# Shaping an antibody against ferrous iron transport protein A

The target is an archaeal ferrous iron transport protein A. Its binding site spans a glycine-containing loop, the helix that follows, and neighbouring strands and helices.

Target sequence: MIKNIIPLLNLREGKEGKIVELRGGFGFQRKIRVMGLREGKKIRIVSIQPAGGPITIEAEGNMVTIGRGMAQRIFVEVE

Starting antibody Fv: VH: QVQLEQSGAEVKKPGSSVKVSCKASGPTSDDFAISWVRQAPGQGLEWMGRIIAVFDKINYAQKFQGRVTFTADKSTATSYMELRSLKSEDTAVYYCARLEDADDYLVMDVWGLGTTVTVSS VL: DIVMTQSPLSLPVIPGEPASISCRSSQSLLFIDGKNYLDWYLQKPGQSPQLLIYLASNRFSGVPDRFSGSGSGTDFTLTISRVEAEDVGVYYCLQSVLVPTDTFGGGTKLEIK

Co-folded model of the target and the binder:
């Protein structure tokens, strides 16, 4: 089975993925983890705001809203 | 000045393993992160992977997946690289390099002097 | 894996003259954030590597301004506006755009003629 790793931004509403890479320096790594996101976390896209607005995801039952700047640094493995 | 002190040279037989240490000394940050890079005699640099100990994050280069293990002890500011099932082509100088922020991007800013590992029968 | 191709393999130069070193990648290093994930390192004879340029064009702290990086996508250049004797060594590019594996180029040896 071929594994696909894509930016979170390429995942559409209702689709699931597993976080496999968080691209950024120490500040980004700390910030994303405070929000409850880390490598290995399974997530689902709940909503995508139009016109470059934020993205809401569900991560293990918790809702997290992130901006596109942060989202483009998050990589997920999809089936 | 931050310095990375690596363990001494090793001579190993094929099929064995080697564990190289990398200790940061001098003024250090709370964020302890190390990349491992090797260089075979007369060859270029080969990236082996990185460990970002503060976040329990490890990336192994695909070539080494399953054969290499990175560990770290933050209390001693020491990282370890263990390479198993050694072959003659693993003969190389093994470098550790500190990962540090440059514009929210991690770069290898300080390098150890290297550890020579020779694999011969 | 992304293949990184450097040219020339060896570059003899006269001190005071400019030099250019090329790095080409098999896939674009330009990411969706608008950044090119390409770094340049120098390994002087008998020494460990040292960082020169990160993200294609940013000089690392303490690096002389005679070093500059340019390019985007698949084609990158390291330029030394006026080569000095201390600049001899092997120059490596490194890509970090593809997860999980970073890849070094094969190196370009800069020599004084």

Numbering runs sequentially along each chain. Antibody residues carry a VH or VL prefix, and unprefixed residues belong to the target. All structures and binding effects here are computed predictions, not experimental findings. The starting antibody is our first baseline, and only a mutant that improves on the baseline replaces it.

## 1. VL S96D

VL Ser96, in CDR-L3, just grazes Arg23. Does the antibody bind better with S96D?

No, predicted binding is about the same. The aspartate also only brushes Arg23, so the opposite charges apparently fail to pair.

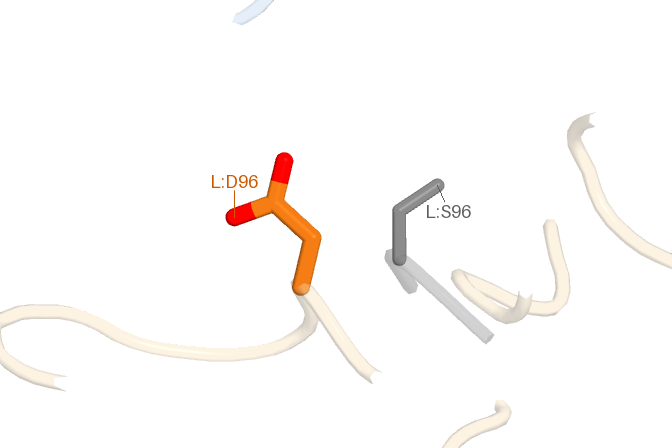
VL S96D, with the old side chain gray and the new one orange; target residues, blue in close-ups, are too distant to appear. Dashes in these pictures mark polar contacts in a single prediction; only those that persist from model to model count as bonds in the text.

## 2. VH D101M + VL F31L

VH Asp101, in CDR-H3, rests against Gly25 and Phe26 and hydrogen-bonds to the latter's backbone. VL Phe31, in CDR-L1, touches Phe75. Is D101M + F31L beneficial, detrimental or neutral?

It is predicted to be severely detrimental. No reliable pose emerges, so contacts cannot explain why.

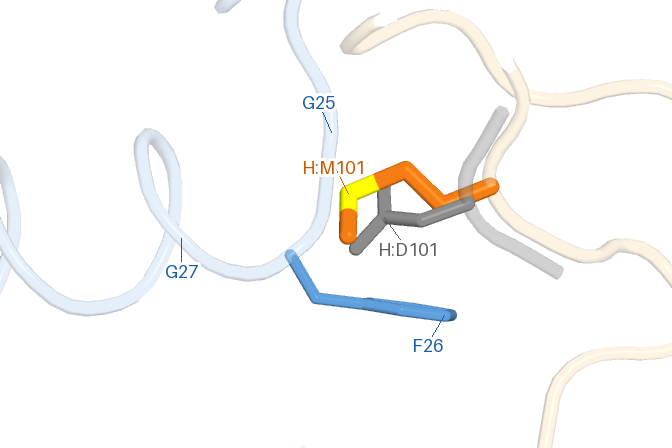
VH D101M beside target Gly25, Phe26 and Gly27.

## 3. VH K57W + VL F31R

VH Lys57, in CDR-H2, forms salt bridges with Glu21 and Glu39 and hydrogen-bonds to the Leu22 backbone, while VL Phe31 meets Phe75. Can K57W + F31R out-bind the baseline?

No, it is predicted to fall far short. The pose is uncertain, though losing a positive charge beside two glutamates plausibly contributes.

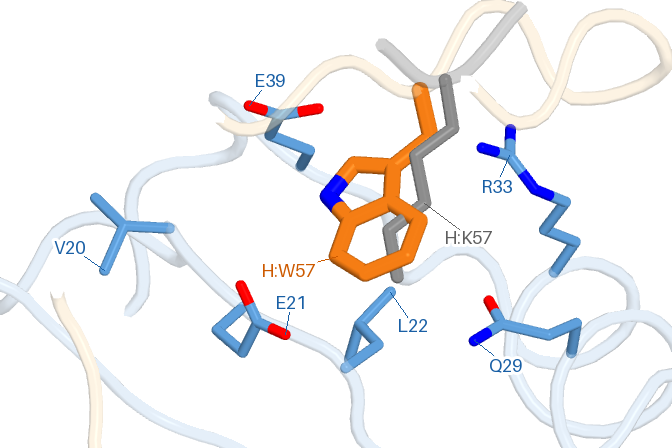
VH K57W near target Glu21, Leu22 and Glu39.

## 4. VH D101G + VH L106F

VH Asp101 and VH Leu106 both press CDR-H3 against Gly25 and Phe26. What does D101G + L106F do to the strength of the complex?

It weakens the modelled complex. The phenylalanine additionally reaches Gly24, but the glycine loses the hydrogen bond to Phe26, and VH Asp104 loses its bonds to Gly25. Extra packing may not repay those losses.

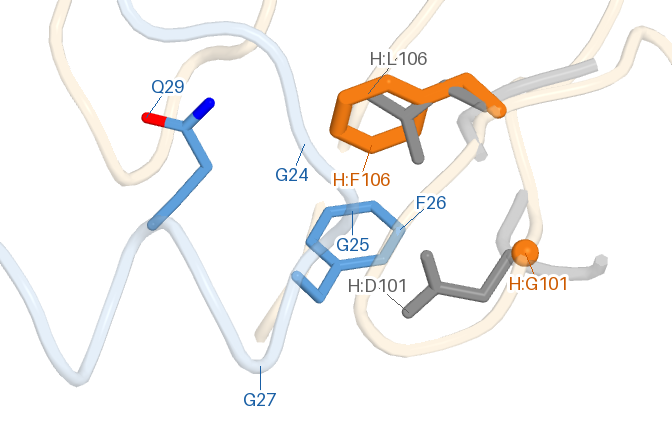
VH D101G + L106F near target Gly24, Gly25 and Phe26.

## 5. VL V99P

VL Val99, in CDR-L3, lies against Glu21. Does V99P improve binding?

Yes, predicted binding improves, and this mutant becomes the baseline. Proline keeps the Glu21 contact, while VL Ile32 gains Ile5 and Ile6, and VL Asp33 reaches Phe75. By restricting the backbone, proline may settle the light chain against this hydrophobic patch.

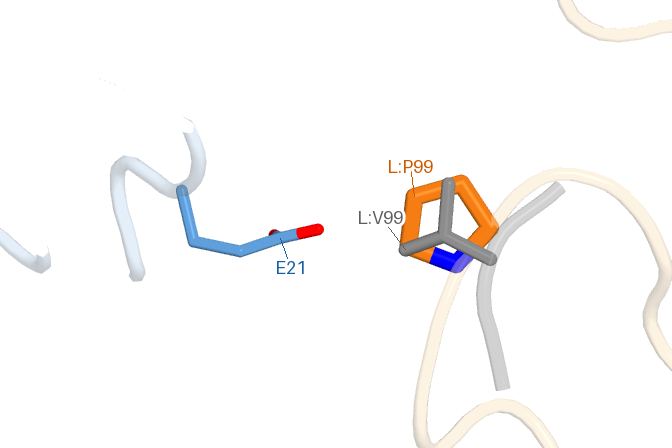
VL V99P beside target Glu21, with the old binder overlaid on the new pose.

## 6. VH D31E + VL F31H

VH Asp31, in CDR-H1, touches Phe26 and pairs with Arg30. VL Phe31 now contacts Glu21, Arg23 and Phe75. Is binding better with D31E + F31H?

No, it is predicted to be worse. Glutamate preserves the aspartate's contacts, but histidine hydrogen-bonds to the Gln72 backbone in a shifted pose, and VL Ile32 leaves Ile5, Ile6 and Phe75. Reduced hydrophobic packing may be the cost.

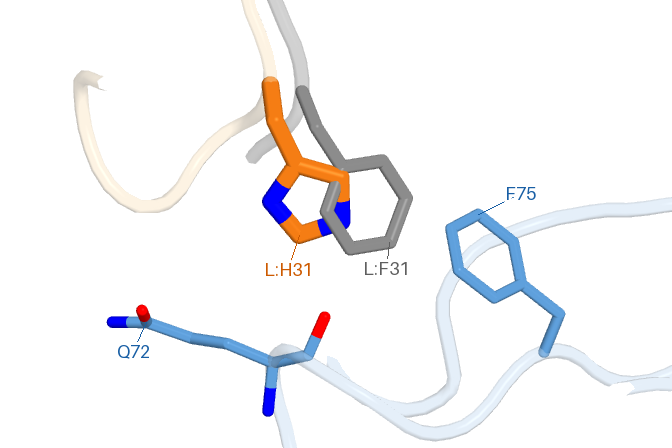
VL F31H near target Gln72 and Phe75, with the old binder overlaid.

## 7. VL I32M

VL Ile32, in CDR-L1, nestles against Ile5, Ile6, Pro7 and Phe75. Would you call I32M beneficial, detrimental or neutral?

The prediction is neutral, so the baseline stays. Methionine keeps only Pro7, but added heavy-chain contacts with Glu39 and Gly25 may compensate.

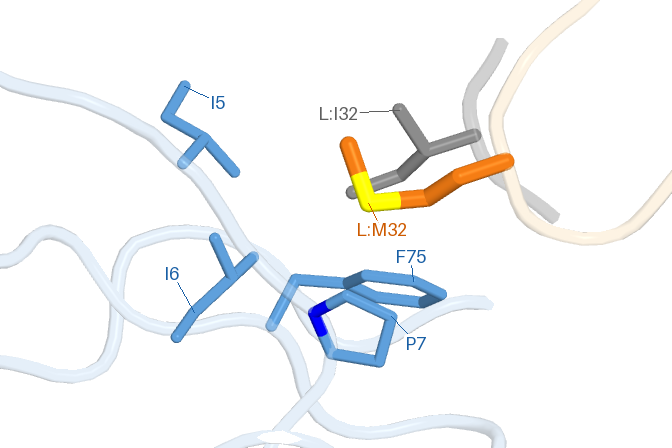
VL I32M beside target Ile5, Ile6, Pro7 and Phe75.

## 8. VH D31E + VH D101P

VH Asp31 pairs with Arg30, and VH Asp101 holds the Phe26 backbone. Can D31E + D101P bind more tightly than the baseline?

No, its computed binding falls short. The salt bridge survives, and proline touches Gly25 and Phe26. However, the hydrogen bond to Phe26 disappears, as does the backbone bond between VH Asp104 and Gly25, probably loosening the loop's grip.

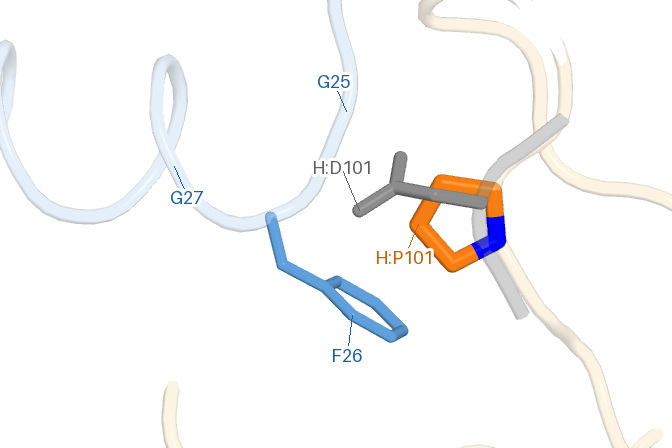
VH D101P beside target Gly25, Phe26 and Gly27.

## 9. VH D101V

Here VH Asp101, which touches Gly25 and bonds to Phe26, changes alone. How does D101V affect the strength of the complex?

It is expected to weaken it. Valine contacts both residues, yet the same two hydrogen bonds vanish. This isolated substitution suggests that aspartate both anchors the target backbone and positions the rest of CDR-H3.

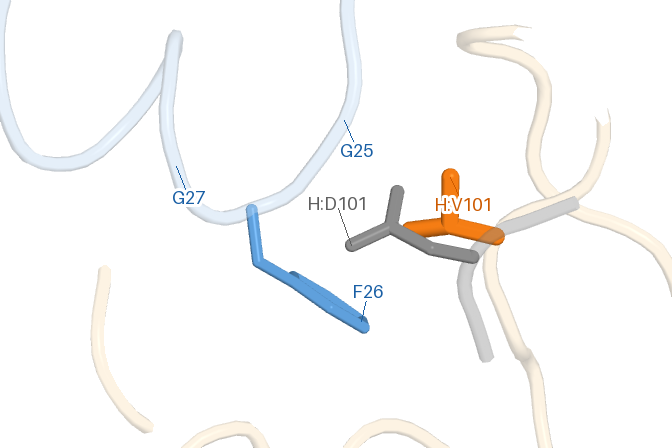
VH D101V beside target Gly25, Phe26 and Gly27.

## 10. VH D101Y + VL V97A

VH Asp101 bonds to Phe26, while the backbone of VL Val97, in CDR-L3, bonds to Arg23. Does D101Y + V97A improve binding?

No, it makes predicted binding far worse. Alanine retains the Arg23 bond, but tyrosine meets Phe26 without hydrogen bonding. Its bulk may also displace neighbours, since VH Asp31 loses its salt bridge and VH Ala33 leaves Phe26.

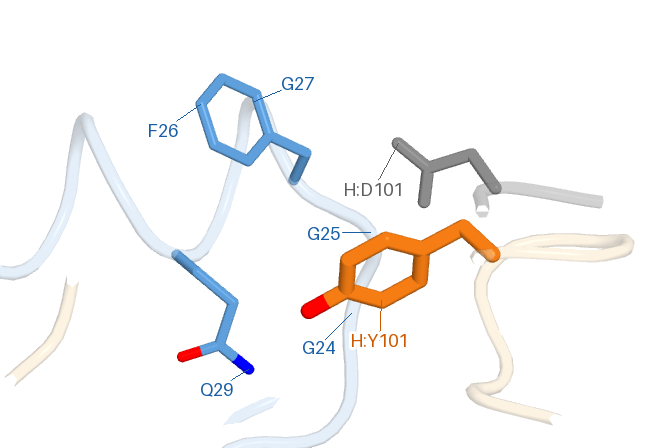
VH D101Y near target Gly25, Phe26 and Gln29.

## 11. VL F31K + VL I32Q

VL Phe31 and VL Ile32 together cover a patch including Ile5, Ile6, Pro7 and Phe75. Does the antibody bind better with F31K + I32Q?

No, modelled binding is much worse. The pose shifts, leaving lysine skimming Phe75 and glutamine against Leu9. Two polar side chains seem poorly matched to this greasy surface.

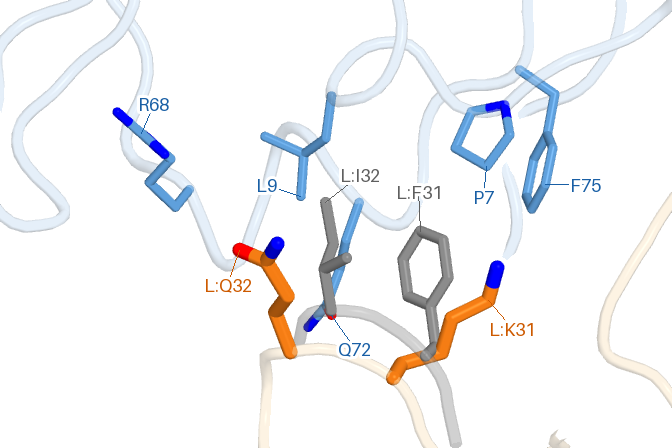
VL F31K + I32Q near target Pro7, Leu9 and Phe75, with the old binder overlaid.

## 12. VH L99I + VL D33Y

VH Leu99, in CDR-H3, scarcely reaches Phe26, and VL Asp33, in CDR-L1, rests on Phe75. Is L99I + D33Y helpful, harmful or neutral?

It is predicted to be harmful. Isoleucine remains peripheral, while tyrosine meets Gly69 in a shifted pose. The larger ring may pull CDR-L1 aside, as that loop loses contacts with Arg23, Ile5 and Ile6.

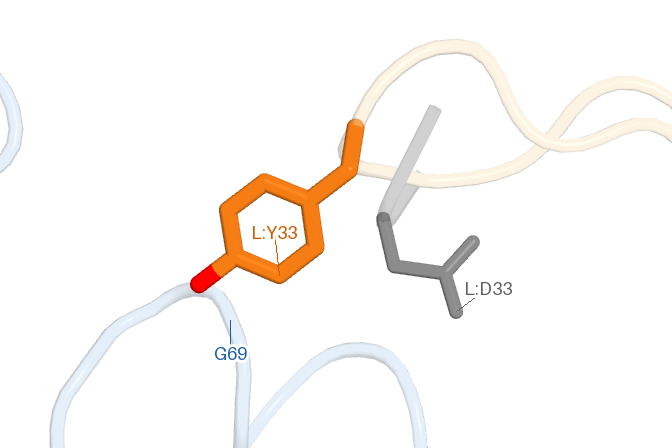
VL D33Y beside target Gly69, with the old binder overlaid.

## 13. VH F55E

VH Phe55, in CDR-H2, lies along the helix against Phe26, Gln29, Arg30 and Arg33. Can F55E out-bind the baseline?

No, it trails by a wide predicted margin. Glutamate packs against Gln29 alone, although its backbone bonds to Arg33. Despite the arginines, this surface appears to prefer a broad ring to a complementary charge.

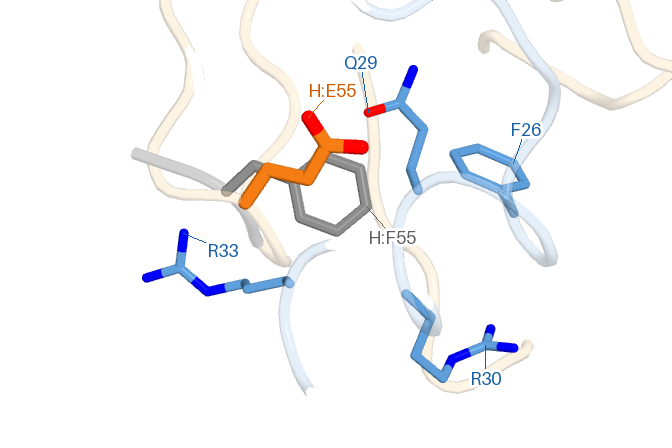
VH F55E beside target Phe26, Gln29, Arg30 and Arg33.

## 14. VL F31D + VL L98Q

VL Phe31 touches Glu21, Arg23 and Phe75, and VL Leu98, in CDR-L3, touches Glu21. What does F31D + L98Q do to the complex?

It weakens predicted binding. Aspartate forms a salt bridge with Arg23, which glutamine only brushes, and VL Ile32 loses Ile5, Ile6 and Phe75. The new charge pair probably cannot replace the lost packing.

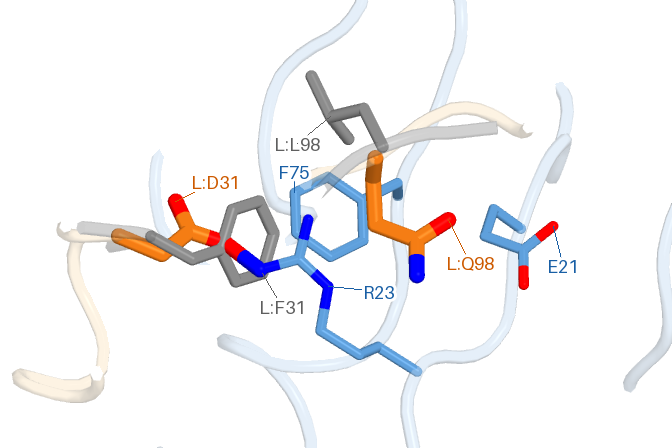
VL F31D + L98Q near target Glu21, Arg23 and Phe75, with the old binder overlaid.

## 15. VL V97F + VL P100L

In CDR-L3, VL Val97 bonds to Arg23 through its backbone, while VL Pro100 makes no lasting target contact. Does V97F + P100L improve binding?

Yes, computed binding improves, making this the baseline. Phenylalanine keeps the backbone bond, and leucine reaches Glu21. The pose shifts: VH Arg50 pairs with Glu21, VH Val54 meets Phe26, and the VH Phe55 backbone bonds to Arg33. These gains seem to outweigh the packing lost by VL Ile32, though neither substitution can be credited alone.

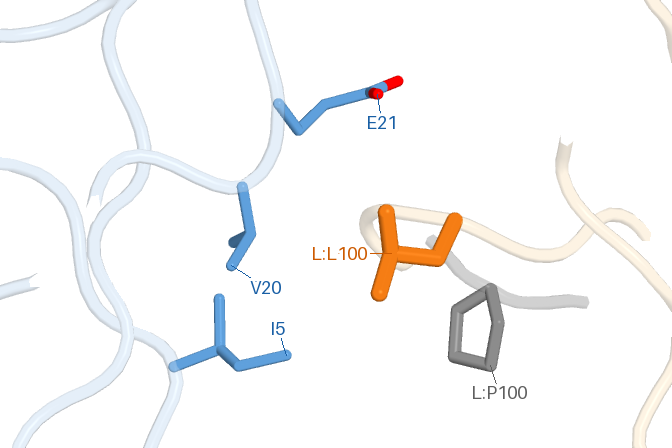
VL P100L near target Ile5, Val20 and Glu21, with the old binder overlaid.

## What this target wants

The best design carries VL V97F + V99P + P100L and is predicted to bind far better than the starting antibody.

Final sequence: VH: QVQLEQSGAEVKKPGSSVKVSCKASGPTSDDFAISWVRQAPGQGLEWMGRIIAVFDKINYAQKFQGRVTFTADKSTATSYMELRSLKSEDTAVYYCARLEDADDYLVMDVWGLGTTVTVSS VL: DIVMTQSPLSLPVIPGEPASISCRSSQSLLFIDGKNYLDWYLQKPGQSPQLLIYLASNRFSGVPDRFSGSGSGTDFTLTISRVEAEDVGVYYCLQSFLPLTDTFGGGTKLEIK

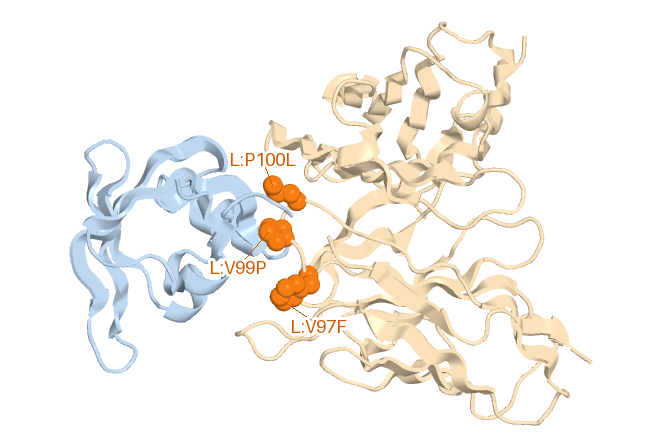
The final complex, with the target pale blue, the binder pale orange and the substituted side chains as orange spheres.

In the heavy chain, the predictions favor an aromatic ring at VH 55 against the helix and aspartate at VH 101 against the Phe26 backbone. Salt bridges surround them: VH Asp31 with Arg30, VH Asp104 with Arg73, VH Arg50 with Glu21, and VH Lys57 with Glu21 and Glu39.

In the light chain, they favor proline at VL 99, together with phenylalanine at VL 97 and leucine at VL 100. Phenylalanine at VL 31 also looks worth keeping against Phe75, although it is never changed alone.

They disfavor making the hydrophobic CDR-L1 pair polar, exchanging aromatic packing for charge, and giving up hydrogen bonds to the Gly25 and Phe26 backbone for extra bulk.